Student: The target is an ABC transporter ATPase from a Rhodothermales bacterium, and the binder is a 72-residue minibinder.
Target sequence: MIDLPRIAALPREARLWLYVSSRALTPDESGRLNEMMDAFVSDWSSHGRPVLGATDFAEGRILGIGALVPAADISGCGIDKSVHRLEELGREMGIEWLAGLSIAFRDTSGAIQVVSRPAFRKLIASGEVDASTPILDLSLMTVAELQDRGIERALGASWHARVFRIPAGLSA
Starting binder sequence: SEELRRLIRRLEEIKQRYKRLYAEVAAMPAGSAEGRRAKRAALNELMEIAREYRIELFAALDQYDIEEERRQ

Co-folded model of the target and the binder:
Amino acid sequence: MIDLPRIAALPREARLWLYVSSRALTPDESGRLNEMMDAFVSDWSSHGRPVLGATDFAEGRILGIGALVPAADISGCGIDKSVHRLEELGREMGIEWLAGLSIAFRDTSGAIQVVSRPAFRKLIASGEVDASTPILDLSLMTVAELQDRGIERALGASWHARVFRIPAGLSA
Amino acid sequence: SEELRRLIRRLEEIKQRYKRLYAEVAAMPAGSAEGRRAKRAALNELMEIAREYRIELFAALDQYDIEEERRQ
């Protein structure tokens, strides 16, 4: 199970953004990333107001950013700063931060893999991936969703199952 | 294809829902605690519509990939 404890401690209405790194980071790289994200969070503001935020980096792969965004600051100015910071860090560390439409799942060794849609369809067709395969739901948007459901679930219980037409909750 | 046209039409419908709600939320006052709570709830609804759009876009892109493979 992916654990994002600092983000899960935020208020339930806080927003959540999830990213997967294009490759696994080493422990040293993970430590450096955590230091840089801690510094970012400590200085985080939107329209001159502090943002109550937290980050977690799990299994050398999954970055969570959580923030209680003031309603008056819906424009996303503070959000733009977090995206810009991630792009800068990615360039420095030789990684790409992947979100939204990316497919992240656990292979048979338990390692998190990120693949394209065509590659994922081939894995389904070969039987290497099925309804029981653990997949990450990067579409979560609130701390409440994280607290209630986590980000990891069986593929058959995910929104991906509908798109890829995988039978829900049953052996293939 | 008919399936791609249907998916693109659905994407446009979701986008229009987002734009309408965005305008309403932008106009909501946030001076009182009650107003801030109401605005935050509406912002969460916008986020849910945005998620719906991303998932439908994912489905449309997958359908496009399938059709491109059939042409080869």

Tutor: Everything we discuss, structures and outcomes alike, is computed; no assay has measured any of it.

Student: The first step is D65E, on the binder's second helix. What does one extra carbon do there?

Tutor: It brings a predicted gain, so Glu65 joins the parent. Asp65 forms a salt bridge with the target's Arg117. Glu65 keeps that one and adds a second, to the target's Arg121. The likely reason is reach: the charge is the same, but the longer side chain can serve both arginines.

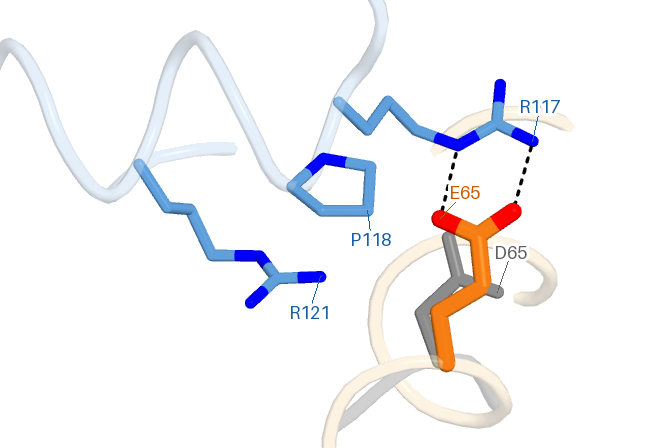
Close-up of D65E, with the old side chain in gray, the new one in orange and the target's Arg117, Pro118 and Arg121 in blue. Only one of the repeated predictions is pictured each time, with dashes for its possible hydrogen bonds; only those that persist from model to model count as bonds in the text.

Student: Next is E56N, also on helix 2. It swaps a charged side chain for a shorter, neutral one.

Tutor: This edit is predicted to destabilize the complex, and the parent keeps Glu56. In the parent, Glu56 forms a salt bridge with the target's Arg162. Asn56 has no lasting contact with the target at all. Losing the negative charge opposite an arginine probably accounts for the drop.

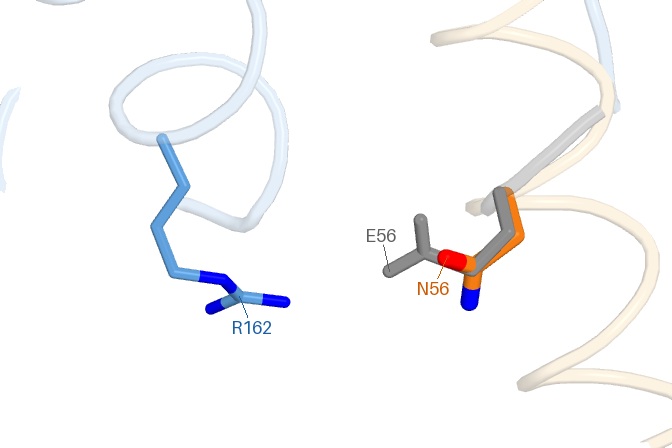
Close-up of E56N beside the target's Arg162.

Student: The next step makes three edits on helix 2: R36S + I55K + I66V.

Tutor: A large predicted loss, and none of the three is kept. In the parent, Arg36 only grazes the target's Ala71, Ile55 sits against Leu101 and Trp159, and Ile66 lies on Arg121. The variant's placement on the target is too uncertain to say what replaces those contacts. Lys55 is a plausible culprit, since it puts a charge where a greasy side chain met Leu101 and Trp159, but the edits were never separated.

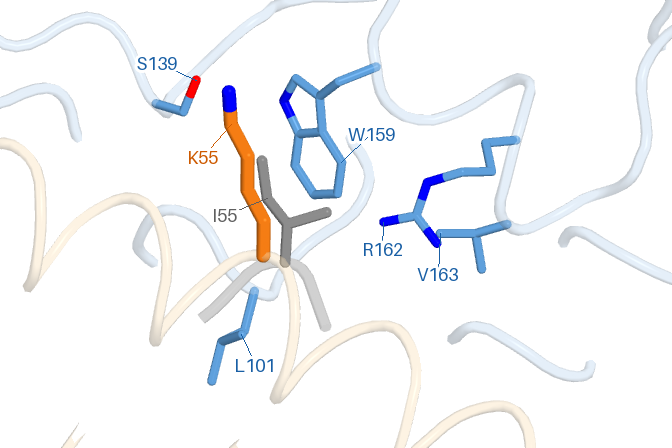
Close-up of I55K, with the target's Leu101, Ser139, Trp159, Arg162 and Val163.

Student: Now D62N, one helical turn before Glu65. The parent's Asp62 has a salt bridge with the target's Arg121, so this edit removes a charge facing an arginine, as E56N did.

Tutor: Yet here the result is a predicted gain, and Asn62 is carried forward. Asp62 also touches Arg117. Asn62 keeps that contact, trades the salt bridge for a hydrogen bond to Arg121, and newly rests against the target's Val163 and Phe164. A neutral side chain may simply suit those two nonpolar neighbors better than a charged one.

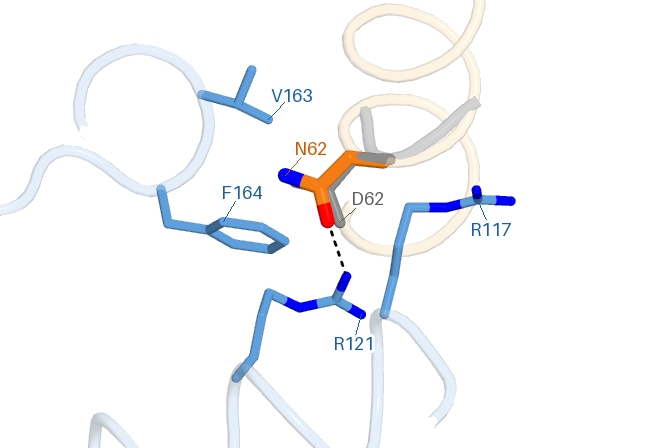
Close-up of D62N, with the target's Arg117, Arg121, Val163 and Phe164.

Student: Another triple on helix 2: R51Q + R54L + F58N. One arginine becomes polar and neutral, another becomes greasy, and a large aromatic becomes a small amide.

Tutor: Together they are predicted to stabilize the complex, and all three enter the parent. Arg51 had a salt bridge with the target's Glu145 but also sat near the like-charged Arg149. Gln51 hydrogen-bonds to Glu145 and to Ser139, including its backbone. Arg54 had only marginal contact, whereas Leu54 lies against Gly100, Leu101, Ser139 and Met141. Phe58 covered a broad patch including Leu101, Ile103, Trp159 and Phe164. Asn58 gives up most of that, keeps Trp159, and hydrogen-bonds to Arg117 and the backbone of Gly100. Leu54's new nonpolar contacts may contribute, but this step can't divide the credit.

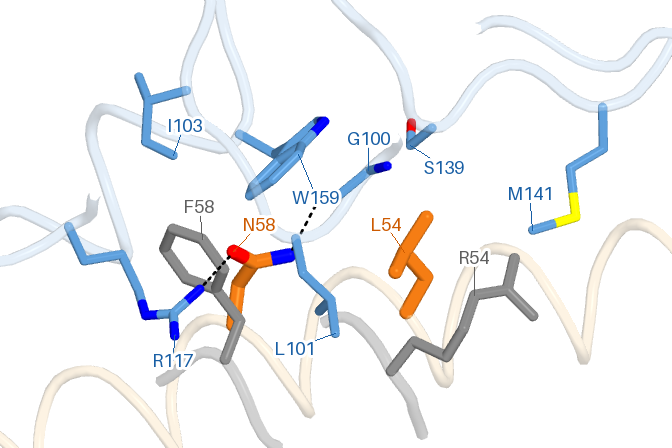
Close-up of F58N and R54L, with the target's Gly100, Leu101, Ile103, Arg117, Ser139, Met141 and Trp159.

Student: L54V then trims that new leucine.

Tutor: The prediction hardly moves, so the parent keeps Leu54. Val54 touches only Gly100, losing Leu101, Ser139 and Met141, and Gln51 loses its hydrogen bond to the backbone of Ser139. Asn58 picks up Leu101. On contacts alone one might expect a drop, and they don't explain why none appears.

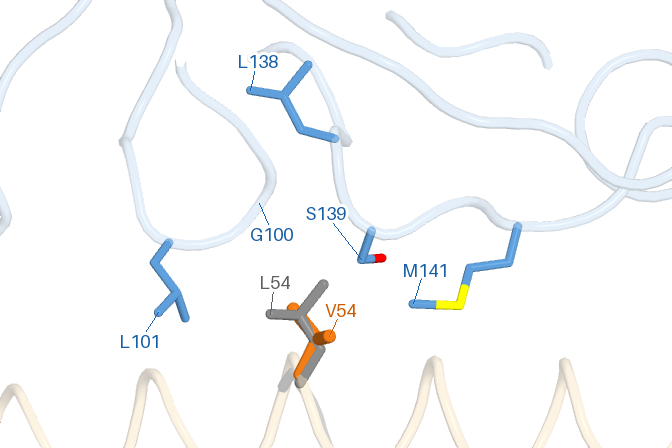
Close-up of L54V, with the target's Gly100, Leu101, Leu138, Ser139 and Met141.

Student: V25I moves to helix 1 and adds a little bulk to a nonpolar side chain.

Tutor: No real change is predicted, and Val25 stays. Both side chains rest on the target's Ile74, so one greasy group does much the same job as the other. Elsewhere, Arg40 and Gln51 lose their hydrogen bonds to the backbones of Val69 and Ser139, with no visible cost in the ranking.

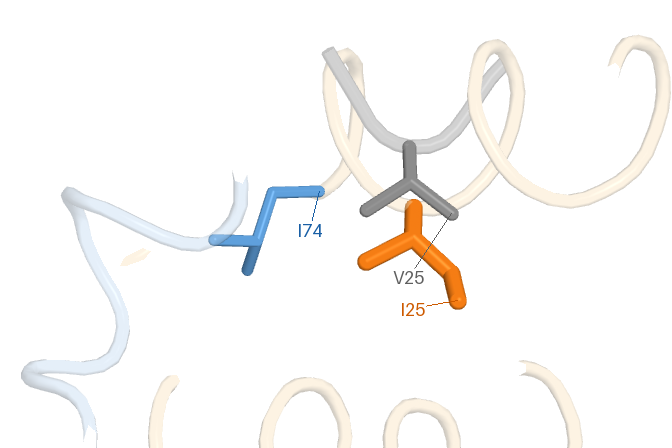
Close-up of V25I against the target's Ile74.

Student: Back to position 58 with N58Y. This returns an aromatic ring to the place where phenylalanine began, now with a hydroxyl.

Tutor: A large predicted loss; Asn58 remains. Tyr58 recovers much of the old phenylalanine's surface: Leu101, Arg117, Trp159, Val163 and Phe164. But Asn58's hydrogen bonds to Arg117 and the Gly100 backbone are gone, and so are contacts made by Tyr22, Met47 and Ala50 further along the interface. Perhaps the bulky ring no longer fits alongside the rest of this parent.

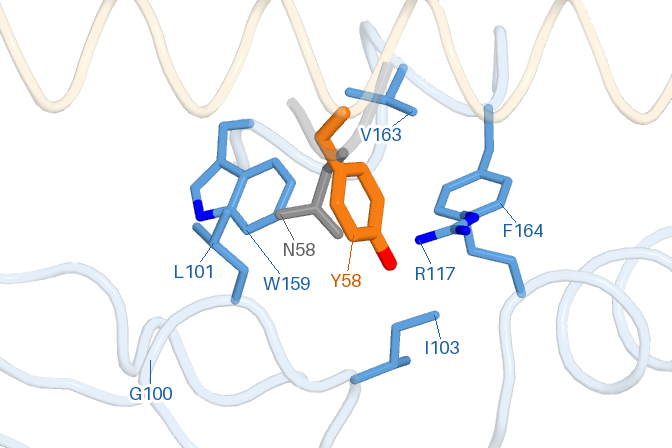
Close-up of N58Y, with the target's Gly100, Leu101, Ile103, Arg117, Trp159, Val163 and Phe164.

Student: N58K tries the same position with a long, positively charged side chain.

Tutor: Again a large predicted loss, and the parent is unchanged. The model doesn't settle on a pose for this variant, so its contacts can't be read. What is at stake is Asn58's pair of hydrogen bonds and its contact with Trp159. A likely problem is charge, because lysine would bring a positive group to a spot where the target already presents Arg117.

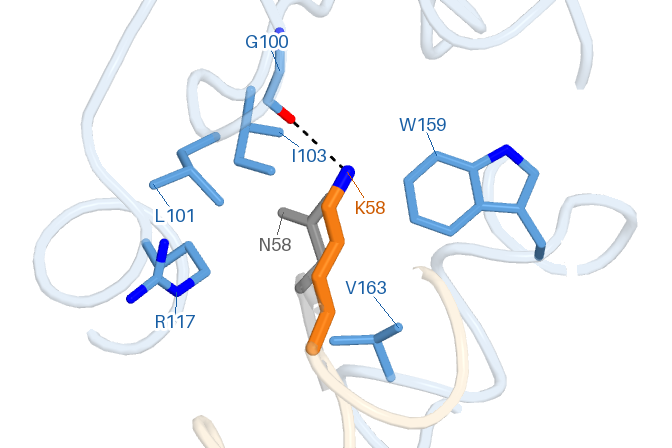
Close-up of N58K, with the target's Gly100, Leu101, Ile103, Arg117, Trp159 and Val163.

Student: The next step joins L43M + E65R + E69N, all on helix 2. Two of them remove negative charges.

Tutor: The combination is predicted to destabilize the complex by a large margin, and it is dropped. In the parent, Leu43 sits on the target's Ile74, Glu65 has a salt bridge with Arg117 and touches Pro118, and Glu69 has a salt bridge with Arg121. The variant's pose is unreliable, so the new contacts are unknown. Replacing acids with a positive and a neutral residue opposite two arginines is the probable trouble, though no single edit can be blamed.

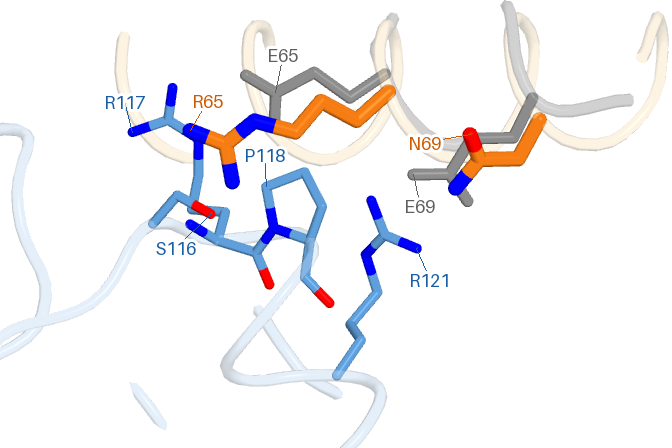
Close-up of E65R and E69N, the variant laid onto the parent's pose, with the target's Ser116, Arg117, Pro118 and Arg121.

Student: Then A26V + E56Y + E65F: a slightly larger residue on helix 1, and two aromatics in place of glutamates on helix 2.

Tutor: This too is a large predicted loss, and the parent stands. Ala26 has only slight contact with the target's Ile74. Glu56 and Glu65 hold salt bridges with Arg162 and Arg117. The variant has no dependable pose to compare. Losing two negative charges that face arginines fits the result, but the three edits remain entangled.

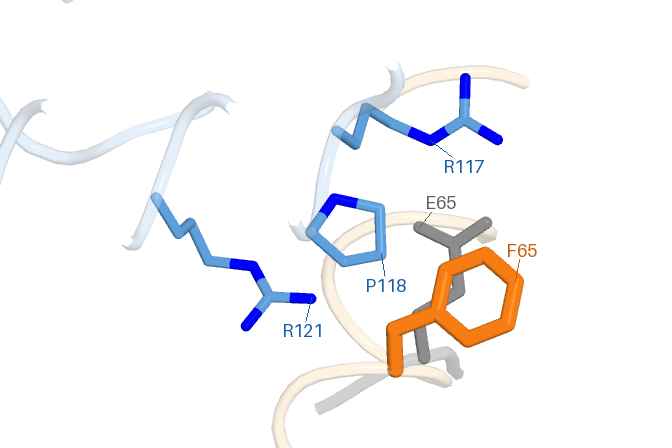
Close-up of E65F, the variant laid onto the parent's pose, with the target's Arg117, Pro118 and Arg121.

Student: N44K puts a positive charge on helix 2 near the target's Glu13.

Tutor: The outcome is level, and Asn44 is retained. Asn44 has little contact with Glu13, and Lys44 forms no steady one, so the opposite charges don't pair up in the model. Position 44 is probably too peripheral to matter much. Arg40 loses its hydrogen bond to the Val69 backbone and Leu43 its contact with Ile74, while Gln63 gains a hydrogen bond to Arg165.

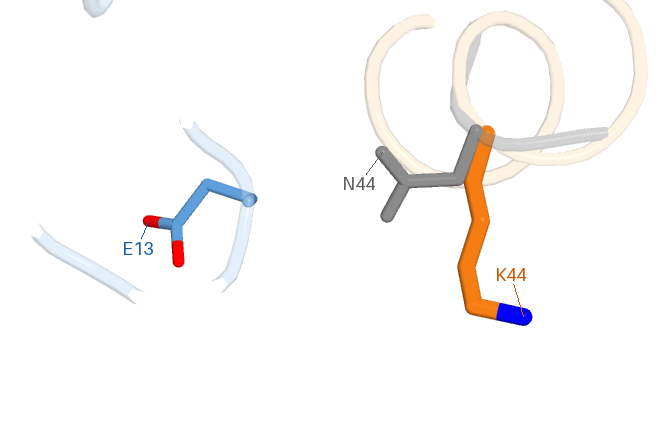
Close-up of N44K near the target's Glu13.

Student: L61M exchanges one nonpolar side chain on helix 2 for a more flexible one.

Tutor: Predicted binding is about the same, and Leu61 stays. Either residue rests on the target's Leu101 and Arg117, which probably explains the tie: size and greasiness are similar.

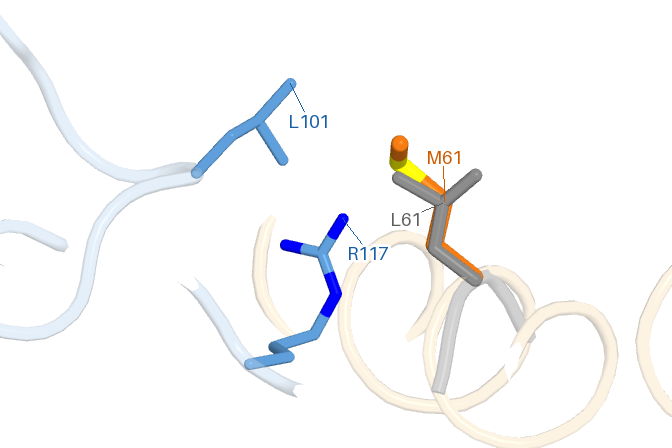
Close-up of L61M, with the target's Leu101 and Arg117.

Student: K39F + R40F + I66Q places two aromatics early in helix 2 and a polar residue near its end.

Tutor: There is no clear predicted difference, so the parent carries on as it was. Phe39 keeps Lys39's contact with the target's Ala71 and adds Pro70 and Ile74. Phe40 keeps Glu13 and gains Leu68, but gives up Arg40's contact with Ala71 and its hydrogen bond to the Val69 backbone. Gln66 still touches Arg121, as Ile66 does. Added nonpolar contact may offset the lost hydrogen bond, but the edits were only tried together.

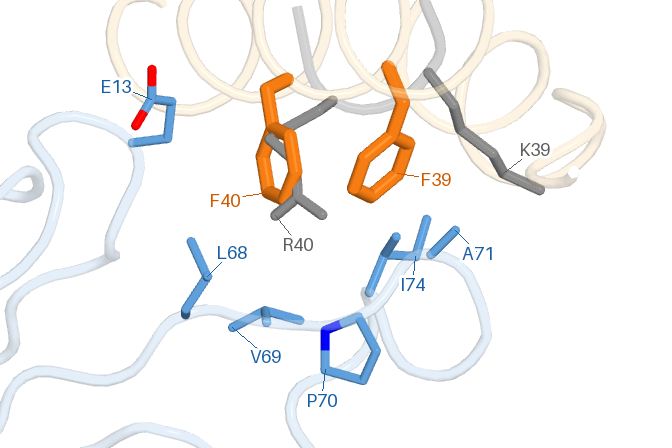
Close-up of R40F and K39F, with the target's Glu13, Leu68, Val69, Pro70, Ala71 and Ile74.

Student: Y22G + Q51L + I55L strips a side chain from helix 1 and reshapes two positions on helix 2.

Tutor: A large predicted loss, with nothing carried forward. Tyr22 covers the target's Ile74, Gln51 hydrogen-bonds to Ser139 and Glu145, and Ile55 lies on Ser139 and Trp159. The variant's pose can't be trusted. Glycine has no side chain to cover Ile74 and leucine can't hydrogen-bond through its side chain, so either edit could hurt; their shares are unknown.

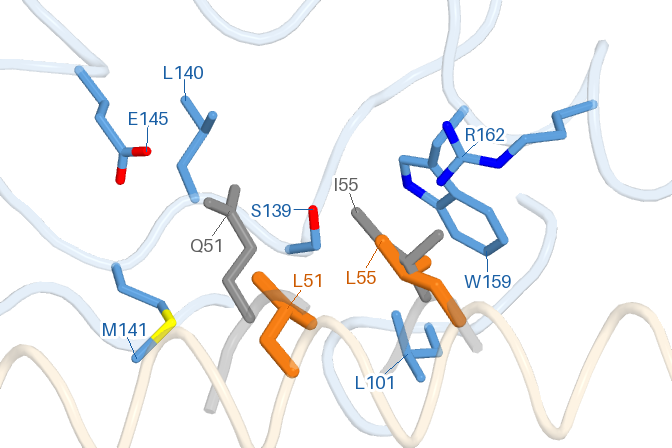
Close-up of Q51L and I55L, with the target's Leu101, Ser139, Leu140, Met141, Glu145, Trp159 and Arg162.

Student: And Y22W, one aromatic for another at that same helix 1 position?

Tutor: It comes out even, and Tyr22 is kept. Trp22 still sits on the target's Ile74, so the larger ring seems to do the same work.

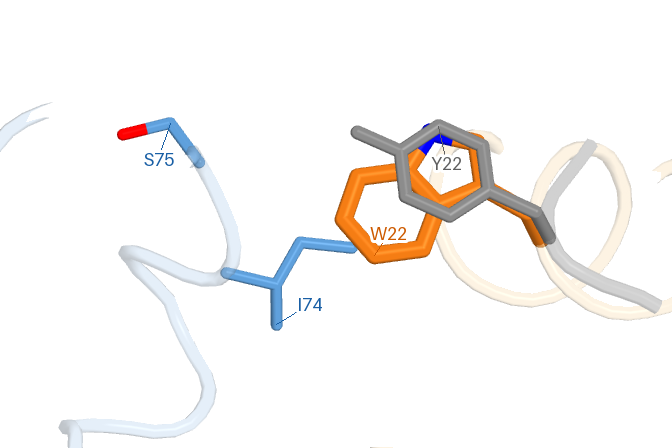
Close-up of Y22W, with the target's Ile74 and Ser75.

Student: Which design ends up as the overall best?

Tutor: The parent formed by D65E, then D62N, then R51Q + R54L + F58N. It is predicted to bind far better than the start, with a confidently modelled interface.
Final binder sequence: SEELRRLIRRLEEIKQRYKRLYAEVAAMPAGSAEGRRAKRAALNELMEIAQEYLIELNAALNQYEIEEERRQ

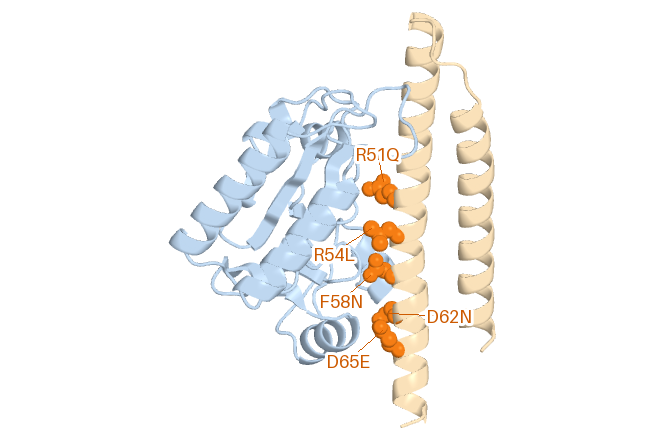
The whole final complex, with the target in pale blue, the binder in pale orange and the side chains that differ from the start as orange spheres.

Student: So what does this target want from a binder?

Tutor: Above all, the predictions favor acids facing its arginines. Glu56 opposite Arg162 has the clearest support, since E56N alone costs binding in the model. At 65, glutamate beats aspartate; arginine and phenylalanine appear only in losing combinations. Glu69 faces Arg121, but was changed only alongside other edits.

Not every position near an arginine needs a charge, though. Asn62 outranks aspartate where Val163 and Phe164 lie close by. At 58, asparagine is favored over tyrosine and lysine in the final setting; its advantage over the original phenylalanine is less certain, because that swap came with two others. Gln51 suits the polar pair Ser139 and Glu145, with the same caution.

Between these, the helix needs nonpolar side chains: Leu54 or valine, Leu61 or methionine, and Ile55 near Trp159. On helix 1, Val25 or isoleucine and an aromatic at 22 cover Ile74. Positions 39, 40 and 44 look more tolerant.

The things to avoid are positive charge beside Arg117, bulk at 58 and, more tentatively, a lysine at 55 or a glycine at 22, both seen only in losing groups.